# Side-chain swaps in a minibinder against a bacterial hemoglobin-like protein

The starting design is a helical minibinder of 64 residues that lays its second helix against a hemoglobin-like oxygen-binding protein from Gammaproteobacteria. All structures and binding effects described here come from computational prediction, not from laboratory measurement.

Target: MGLFSLLNKSKKTSSDTTPSTPYEAIGGEETVKLIANRFYDIMEQDPMAEELLAIHPQPMDRIRHVFFLYLTMWLGGPNEFEKQFGHPRLRARHLGFAVTPVLKRQWMYCMRKAMLQSVHDITLAEKLLEALDQLAEHMINTEQ

Starting design: MTYVEELEKALEDALDEGDPEYVIYVSSMLMATYMVSNDSKVKSKAWRLIKKASKVIDKYKREN

This is the structural model for those sequences.
């Protein structure tokens, strides 16, 4: 009982003039690619994300793609993430690091910059950032 | 069924199954959709489920 059947509904792509998902509302695949790539570009280049960068294994080519798939699924787009990885496991431990308030703040810093550079509708971007902030807060002290 | 209704169903199922990590994930999708929608039918049921999920998540975090 998962979201695969929910997120694979192709009939919503045919005649909609009003977006039915956040994915469609922000501009679909093109926008999400920009967000995902800019998120990691910012993490690599901006010293405000120094601690977040330090816990990421190199190279980050694969994780950029995995993040694109994750955002696509989370926004209600095509669900390639679940097909490749199963249900999201927010508690899965990676690299032995706990999610801390510092890491959450740097993550949100990178997401905010990437979203505001990529999403035309700033009000929409800020609403989505609020939802992501709540998700990220729930991840604090959760094993990955 | 609308996308919102499908997310509401998925969240109800996750709550009934007692899978708090899935509750966290699905409730965040419903919240995102709720926040960006101007559709008046995104109403009290979505908000009620999000609040119920928040209580389950808070309990889970206290115990784990």
């Amino acid at each position: 009982m998962g979201l695969f059947s929910l997120l694979n509904k192709s009939k919503k792509t045919s005649s909609d003039t009003t977006p039915s998902t956040p994915y469609e509302a922000i501009g679909g695949e093109e926008t999400v690619k920009l967000i995902a790539n800019r998120f990691y570009d910012i993490m690599e280049q901006d010293p405000m994300a120094e601690e977040l960068l330090a816990i990421h294994p190199q190279p980050m080519d694969r994780i950029r793609h995995v993040f694109f798939l994750y955002l696509t699924m989370w926004l209600g787009g095509p669900n390639e993430f679940e097909k490749q990885f199963g249900h999201p496991r927010l508690r899965a431990r990676h690299l032995g690091f706990a999610v801390t308030p510092v890491l959450k703040r740097q993550w949100m810093y990178c997401m905010r910059k990437a979203m505001l550079q990529s999403v035309h509708d700033i009000t929409l971007a800020e609403k989505l950032l609020e939802a992501l902030d709540q998700l990220a807060e729930h991840m604090i002290n959760t094993e990955q | 069924m609308t996308y919102v209704e499908e997310l509401e169903k998925a969240l109800e199922d996750a709550l009934d199954e007692g899978d708090p990590e899935y509750v966290i994930y699905v409730s965040s999708m419903l919240m995102a959709t709720y926040m960006v929608s101007n559709d008046s039918k995104v109403k009290s049921k979505a908000w009620r489920l999000i609040k119920k999920a928040s209580k389950v998540i808070d309990k889970y975090k206290r115990e784990n």

At the centre of the interface, binder residues Tyr25, Ser28, Met29 and Ala32 gather around the target's Trp74, with Ser28 hydrogen bonding to it. Further along that helix, Met31, Met35 and Val36 meet the target stretch from Leu124 to Ala131. In the other direction, binder Tyr22 and Ile24 reach target His87 and His138, respectively. The binder's first helix adds Tyr3, and its third adds Ile57 and Lys61.

Each step makes one swap in the best binder so far, the incumbent, and is judged against it.

## Step 1: tyrosine 3 to phenylalanine

After changing tyrosine 3 to phenylalanine, the binder is predicted to hold the target more loosely than the incumbent does. Tyr3 rests against target Thr21 and Gly76, whereas the variant cannot be placed reliably. Only the hydroxyl is removed, which suggests that the ring's polar tip matters. Tyrosine stays.

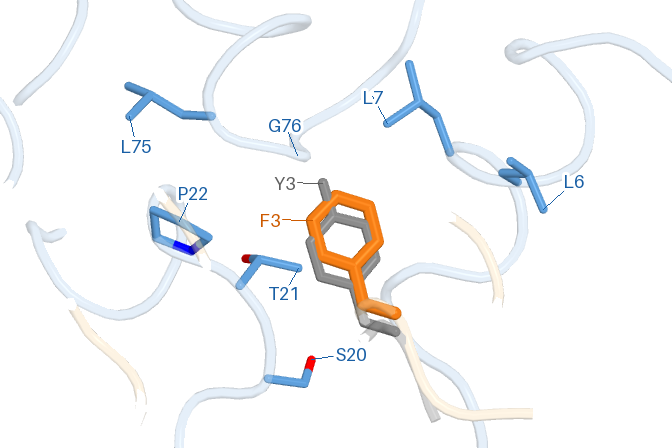
Tyrosine 3 to phenylalanine near target Thr21, Pro22 and Gly76, with the old side chain in gray, the new one in orange and target residues in blue. Only one of the repeated predictions is pictured each time, with dashes for its possible hydrogen bonds; a bond that most other predictions lack is treated as absent in the text.

## Step 2: methionine 29 to tryptophan

There is reason to expect that methionine 29 to tryptophan makes binding weaker. The flexible methionine lies against target Trp74, and with tryptophan there is no convincing bound arrangement. A rigid double ring may be too bulky for that space, and the swap is dropped.

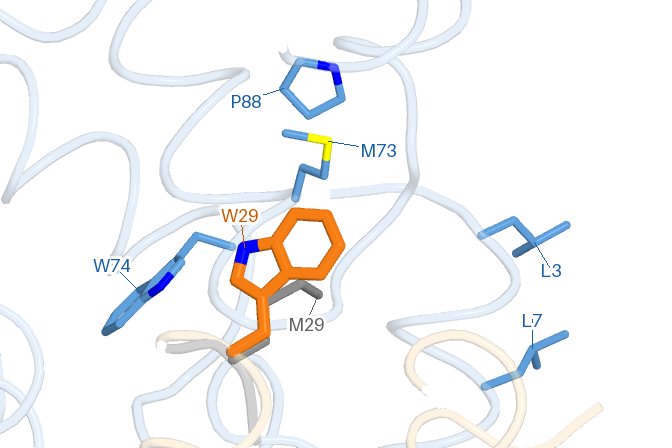
Methionine 29 to tryptophan, with target Met73, Trp74 and Pro88.

## Step 3: methionine 35 to isoleucine

For methionine 35 to isoleucine, the predicted outcome is a loss of affinity. Met35 lies along target Lys127 and Glu130, whose side chains offer hydrocarbon surface beneath their charged ends. Shorter, branched isoleucine may not reach as well, though the variant's position is too uncertain to tell. Methionine is kept.

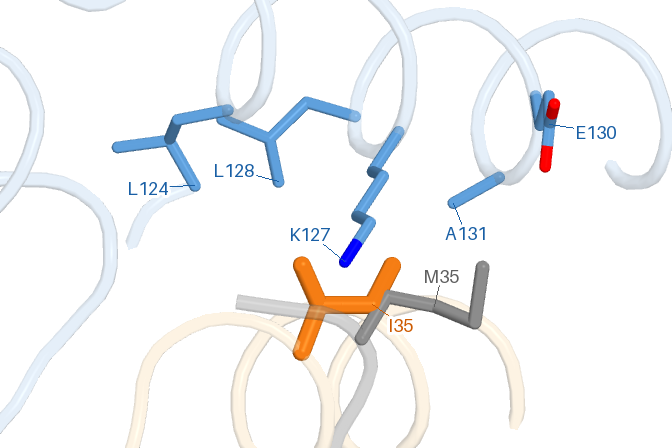
Methionine 35 to isoleucine beside target Lys127, Leu128 and Glu130.

## Step 4: serine 28 to isoleucine

When serine 28 to isoleucine is evaluated, it hurts predicted binding. Ser28 fits against target Trp74 and Leu135 and hydrogen bonds to the tryptophan. Isoleucine is larger and has no hydroxyl, and either difference could explain why no dependable complex emerges. Serine remains.

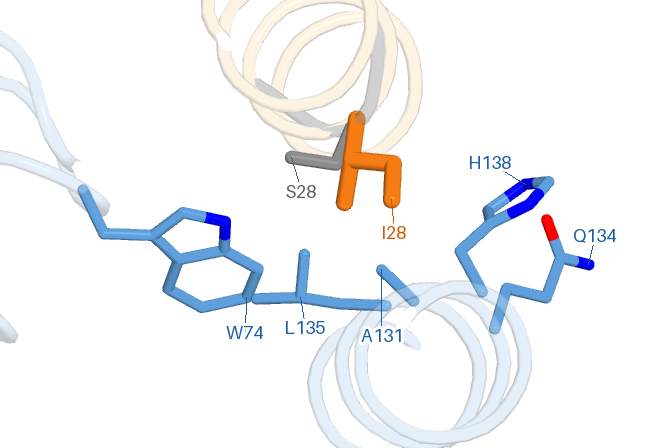
Serine 28 to isoleucine among target Trp74, Leu135 and His138.

## Step 5: tyrosine 3 to leucine

Tyrosine 3 to leucine gets flagged in the prediction as probably far looser than the incumbent. Leucine offers target Thr21 and Gly76 neither a flat ring nor a polar tip, and the model cannot settle where the binder sits. Hydrophobic character alone seems insufficient, so the swap is set aside.

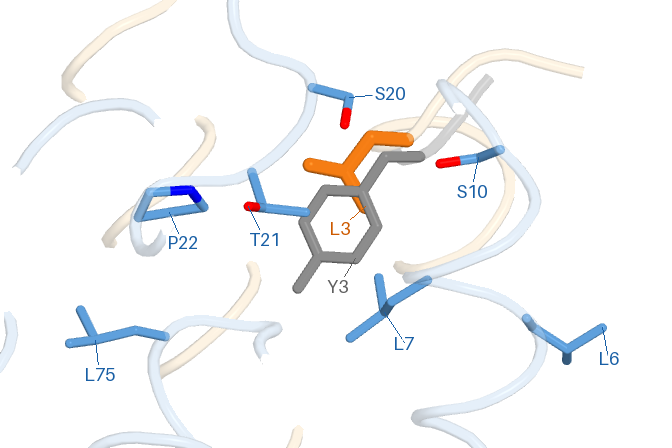
Tyrosine 3 to leucine, with target Thr21, Pro22 and Leu75.

## Step 6: methionine 29 to tyrosine

So, methionine 29 to tyrosine versus the incumbent: the variant is expected to bind more weakly. As with tryptophan, a defined contact with target Trp74 gives way to an uncertain placement. An aromatic neighbour does not automatically call for an aromatic partner, since stacking needs room and the proper angle. Met29 stays.

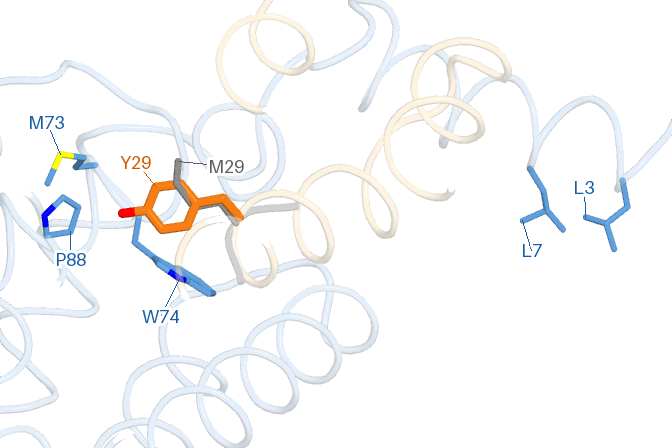
Methionine 29 to tyrosine near target Met73, Trp74 and Pro88.

## Step 7: glutamate 21 to glutamine

After swapping glutamate 21 to glutamine, the modelled binder holds on about as tightly as the incumbent. Glu21, early in the second helix, only grazes target Arg89 and Leu90, and glutamine only grazes target Glu143. Binder Ile24 picks up target Thr142. Trading one marginal contact for another apparently matters little, and the starting design remains the incumbent.

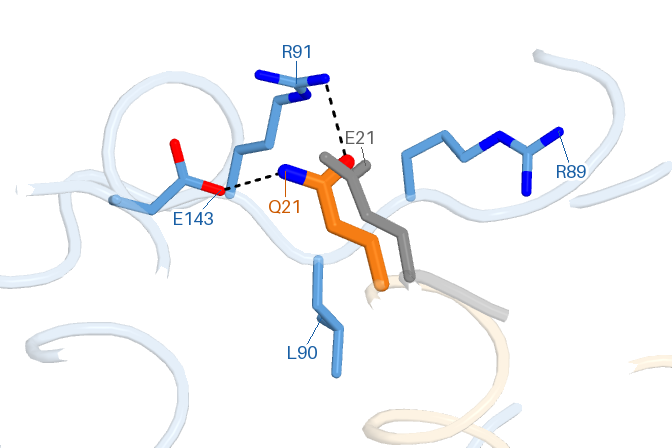
Glutamate 21 to glutamine, with target Arg89, Leu90 and Glu143.

## Step 8: methionine 31 to arginine

There is reason to expect that methionine 31 to arginine makes binding much stronger. Met31 touches target Ala131. Arginine keeps that contact and also lies against target Gln134, forming a hydrogen bond with it. Its hydrocarbon stem plausibly does methionine's job while its polar head engages the glutamine.

Elsewhere, binder Tyr3 gains target Pro22, while binder Tyr25, Thr33 and Ile57 lose target Met73, Pro22 and His138, respectively. A design can evidently shed contacts and still improve. The Arg31 variant becomes the incumbent.

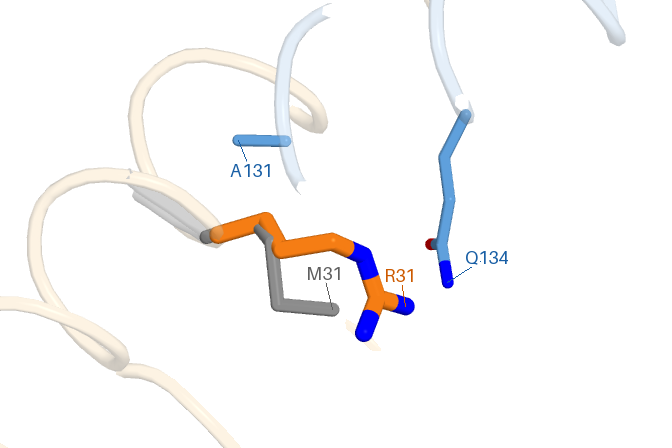
Methionine 31 to arginine beside target Ala131 and Gln134.

## Step 9: glutamate 21 to aspartate

For glutamate 21 to aspartate, the prediction is essentially no change in affinity. In the new incumbent, Glu21 leans on target Arg91, forms a salt bridge with it and hydrogen bonds to its backbone. The shorter aspartate keeps only the salt bridge, while binder Tyr3 gains a hydrogen bond to the backbone of target Gly76. These changes may offset each other, and the incumbent stands.

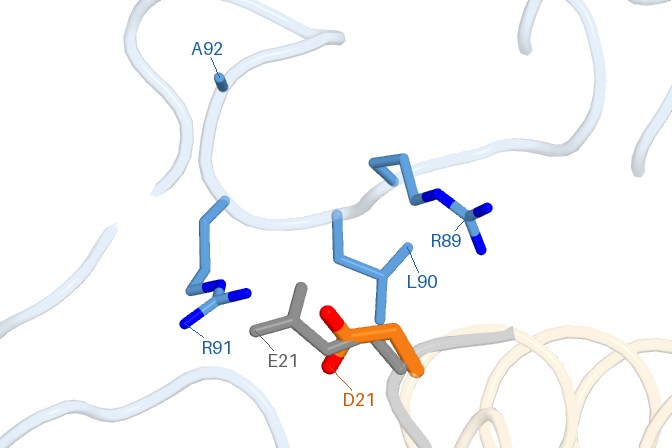
Glutamate 21 to aspartate near target Arg89, Arg91 and Ala92.

## Step 10: serine 28 to isoleucine, alongside Arg31

Evaluated with Arg31 in place, serine 28 to isoleucine hurts computed binding badly. The incumbent's serine still hydrogen bonds to target Trp74 and touches Leu135, and isoleucine again leaves no trustworthy complex. Seeing this in both backgrounds strengthens the case for a small polar residue, so Ser28 is retained.

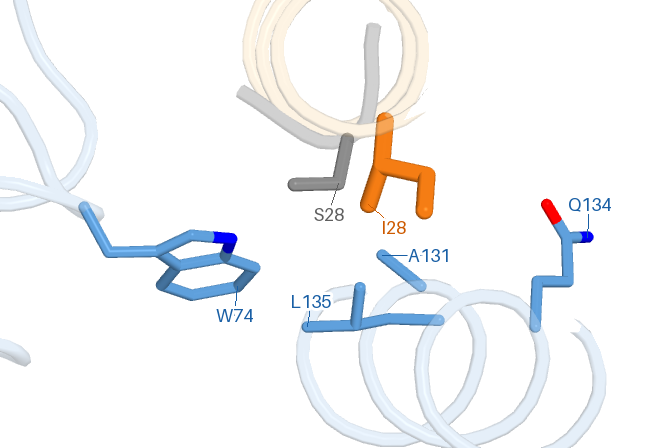
Serine 28 to isoleucine, with target Trp74, Gln134 and Leu135.

## Step 11: arginine 31 to isoleucine

The prediction flags arginine 31 to isoleucine as probably much looser than the incumbent. Where arginine contacts target Ala131 and hydrogen bonds to Gln134, isoleucine merely brushes Gln134. The binder also shifts, and its Glu21 loses the salt bridge to target Arg91. Reach and a polar end both look useful here, and Arg31 stays.

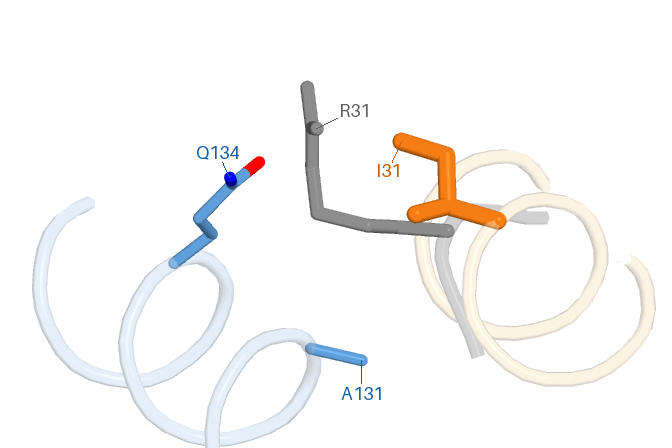
Arginine 31 to isoleucine next to target Ala131 and Gln134.

## Step 12: tyrosine 3 to leucine, alongside Arg31

So, tyrosine 3 to leucine versus the Arg31 incumbent: the variant is predicted to bind more weakly. This time there is a complex to inspect. Leucine keeps target Thr21 and Gly76 but misses Pro22, and binder Glu21 no longer rests against target Arg91. The smaller side chain seems to cover the patch less fully, and it is not adopted.

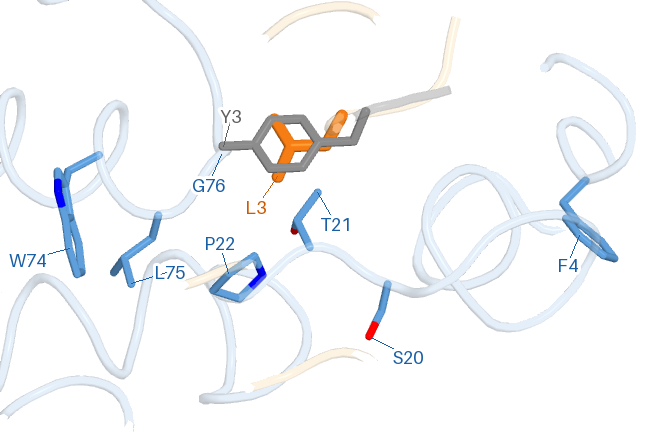
Tyrosine 3 to leucine among target Thr21, Pro22 and Gly76.

## Step 13: glutamate 6 to tyrosine

After changing glutamate 6 to tyrosine, the binder is expected to grip more loosely than the incumbent. Neither residue at this first-helix position makes lasting contact with the target. Elsewhere, binder Glu17 gains a salt bridge to target Arg89 and binder Lys61 meets target His138, while binder Glu21 loses its packing and salt bridge with target Arg91. These distant, mixed changes do not clearly explain the result. Glu6 is kept.

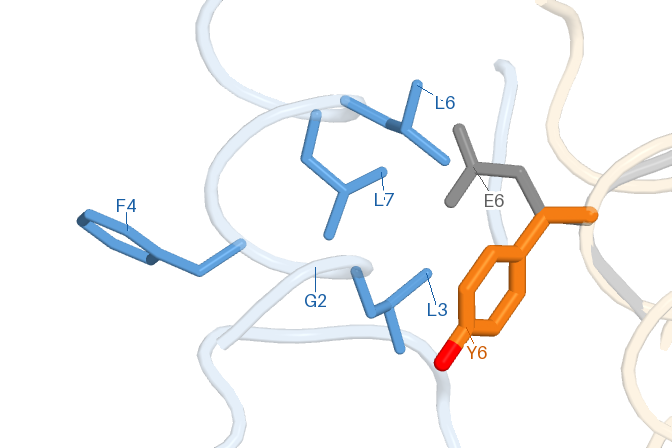
Glutamate 6 to tyrosine, with target Leu3, Phe4 and Leu7.

## Step 14: tyrosine 3 to arginine

There is reason to expect weaker binding from tyrosine 3 to arginine. Arginine keeps target Thr21 and hydrogen bonds to the backbone of target Trp74, but gives up Pro22 and Gly76. The added bond apparently cannot repay the lost ring packing, so tyrosine remains.

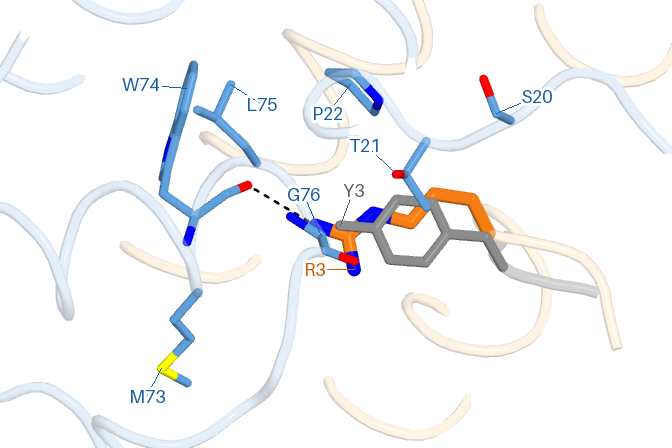
Tyrosine 3 to arginine near target Thr21, Pro22, Trp74 and Gly76.

## Step 15: glutamate 21 to leucine

For glutamate 21 to leucine, the predicted outcome is a gain of affinity. The glutamate's interactions with target Arg91 disappear, and leucine settles against target Met139 and Thr142 instead. An exposed salt bridge competes with water and is often worth little, so covering nonpolar surface may be the better bargain. That would also fit the indifference to glutamine and aspartate, both polar. Leu21 joins Arg31 in the incumbent.

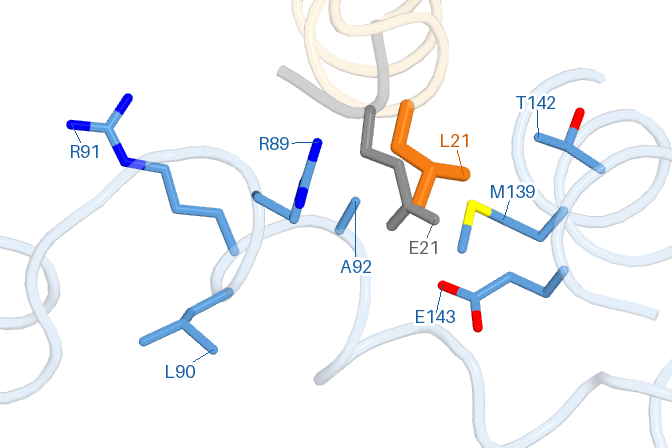
Glutamate 21 to leucine, with target Arg91, Met139 and Thr142.

## Step 16: tyrosine 25 to leucine

When tyrosine 25 to leucine is evaluated, it helps predicted binding. In the incumbent, Tyr25 presses against target Tyr70, Met73, Trp74, Arg91 and Ala92. Leucine makes only glancing contact with target Tyr70, Trp74, Pro88 and Leu135, while binder Met29 gains target Met73.

Lighter contact does not itself explain an improvement. One possibility is that the large ring crowds the interface and the helix seats better without it. Leu25 is carried forward.

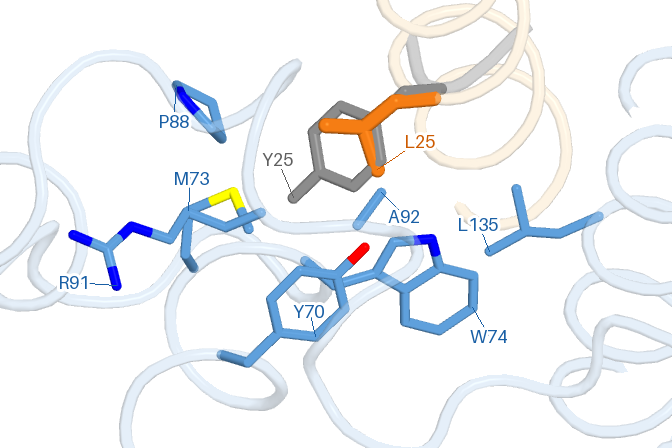
Tyrosine 25 to leucine among target Tyr70, Met73, Trp74 and Pro88.

## Step 17: methionine 29 to phenylalanine

Methionine 29 to phenylalanine is flagged by the prediction as probably far looser than the incumbent. Met29 now spans target Met73 and Trp74, and the phenylalanine variant finds no reliable seat. Together with tryptophan and tyrosine, this suggests a space suited to a slim, flexible chain. The swap is rejected.

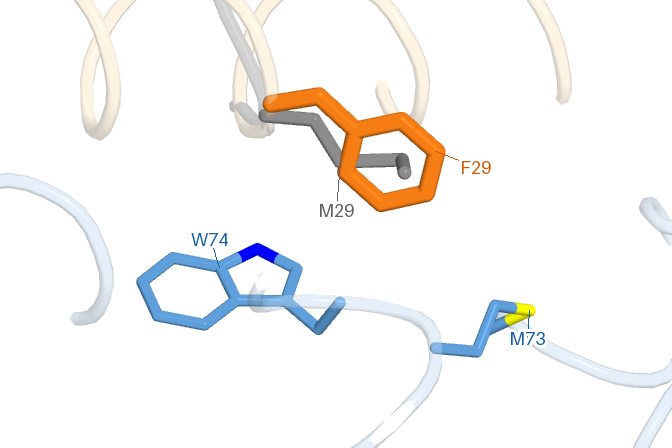
Methionine 29 to phenylalanine beside target Met73 and Trp74.

## The resulting design

The best design of the series combines glutamate 21 to leucine, tyrosine 25 to leucine and methionine 31 to arginine. It is predicted to bind far better than the start, and its interface is modelled with confidence.

Final design: MTYVEELEKALEDALDEGDPLYVILVSSMLRATYMVSNDSKVKSKAWRLIKKASKVIDKYKREN

In this complex, binder Leu21 touches target Arg93 as well as Met139 and Thr142, and binder Glu17 and Asp19 form salt bridges with target Arg89. Binder Arg31 still lies against target Ala131 and Gln134, but its hydrogen bond does not appear, so that bond may not be the main source of its benefit.

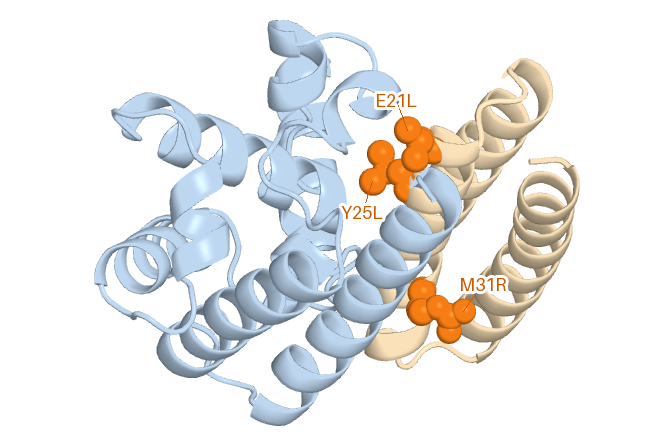
The whole final complex, with the target in pale blue, the binder in pale orange and the side chains that differ from the start as orange spheres.

## What this target wants from a binder

The predictions favor a helix that fits around target Trp74 without crowding it. On the binder, that means a small hydrogen-bonding serine at 28, a flexible methionine at 29 and leucine in preference to tyrosine at 25. On either side, they favor a hydrophobic leucine at 21, facing target Met139 and Thr142, and a long, polar-tipped arginine at 31, reaching target Gln134. Methionine at 35 and tyrosine at 3 outperform the replacements tried. Binder Glu17, Asp19, Tyr22, Ile24, Ala32 and Val36 also line the interface, though no swap tests them.

The choices to avoid, by the same predictions, are aromatic rings at binder position 29, branched isoleucine at 28, 31 or 35, tyrosine at 6, and giving up either the ring or the hydroxyl of Tyr3.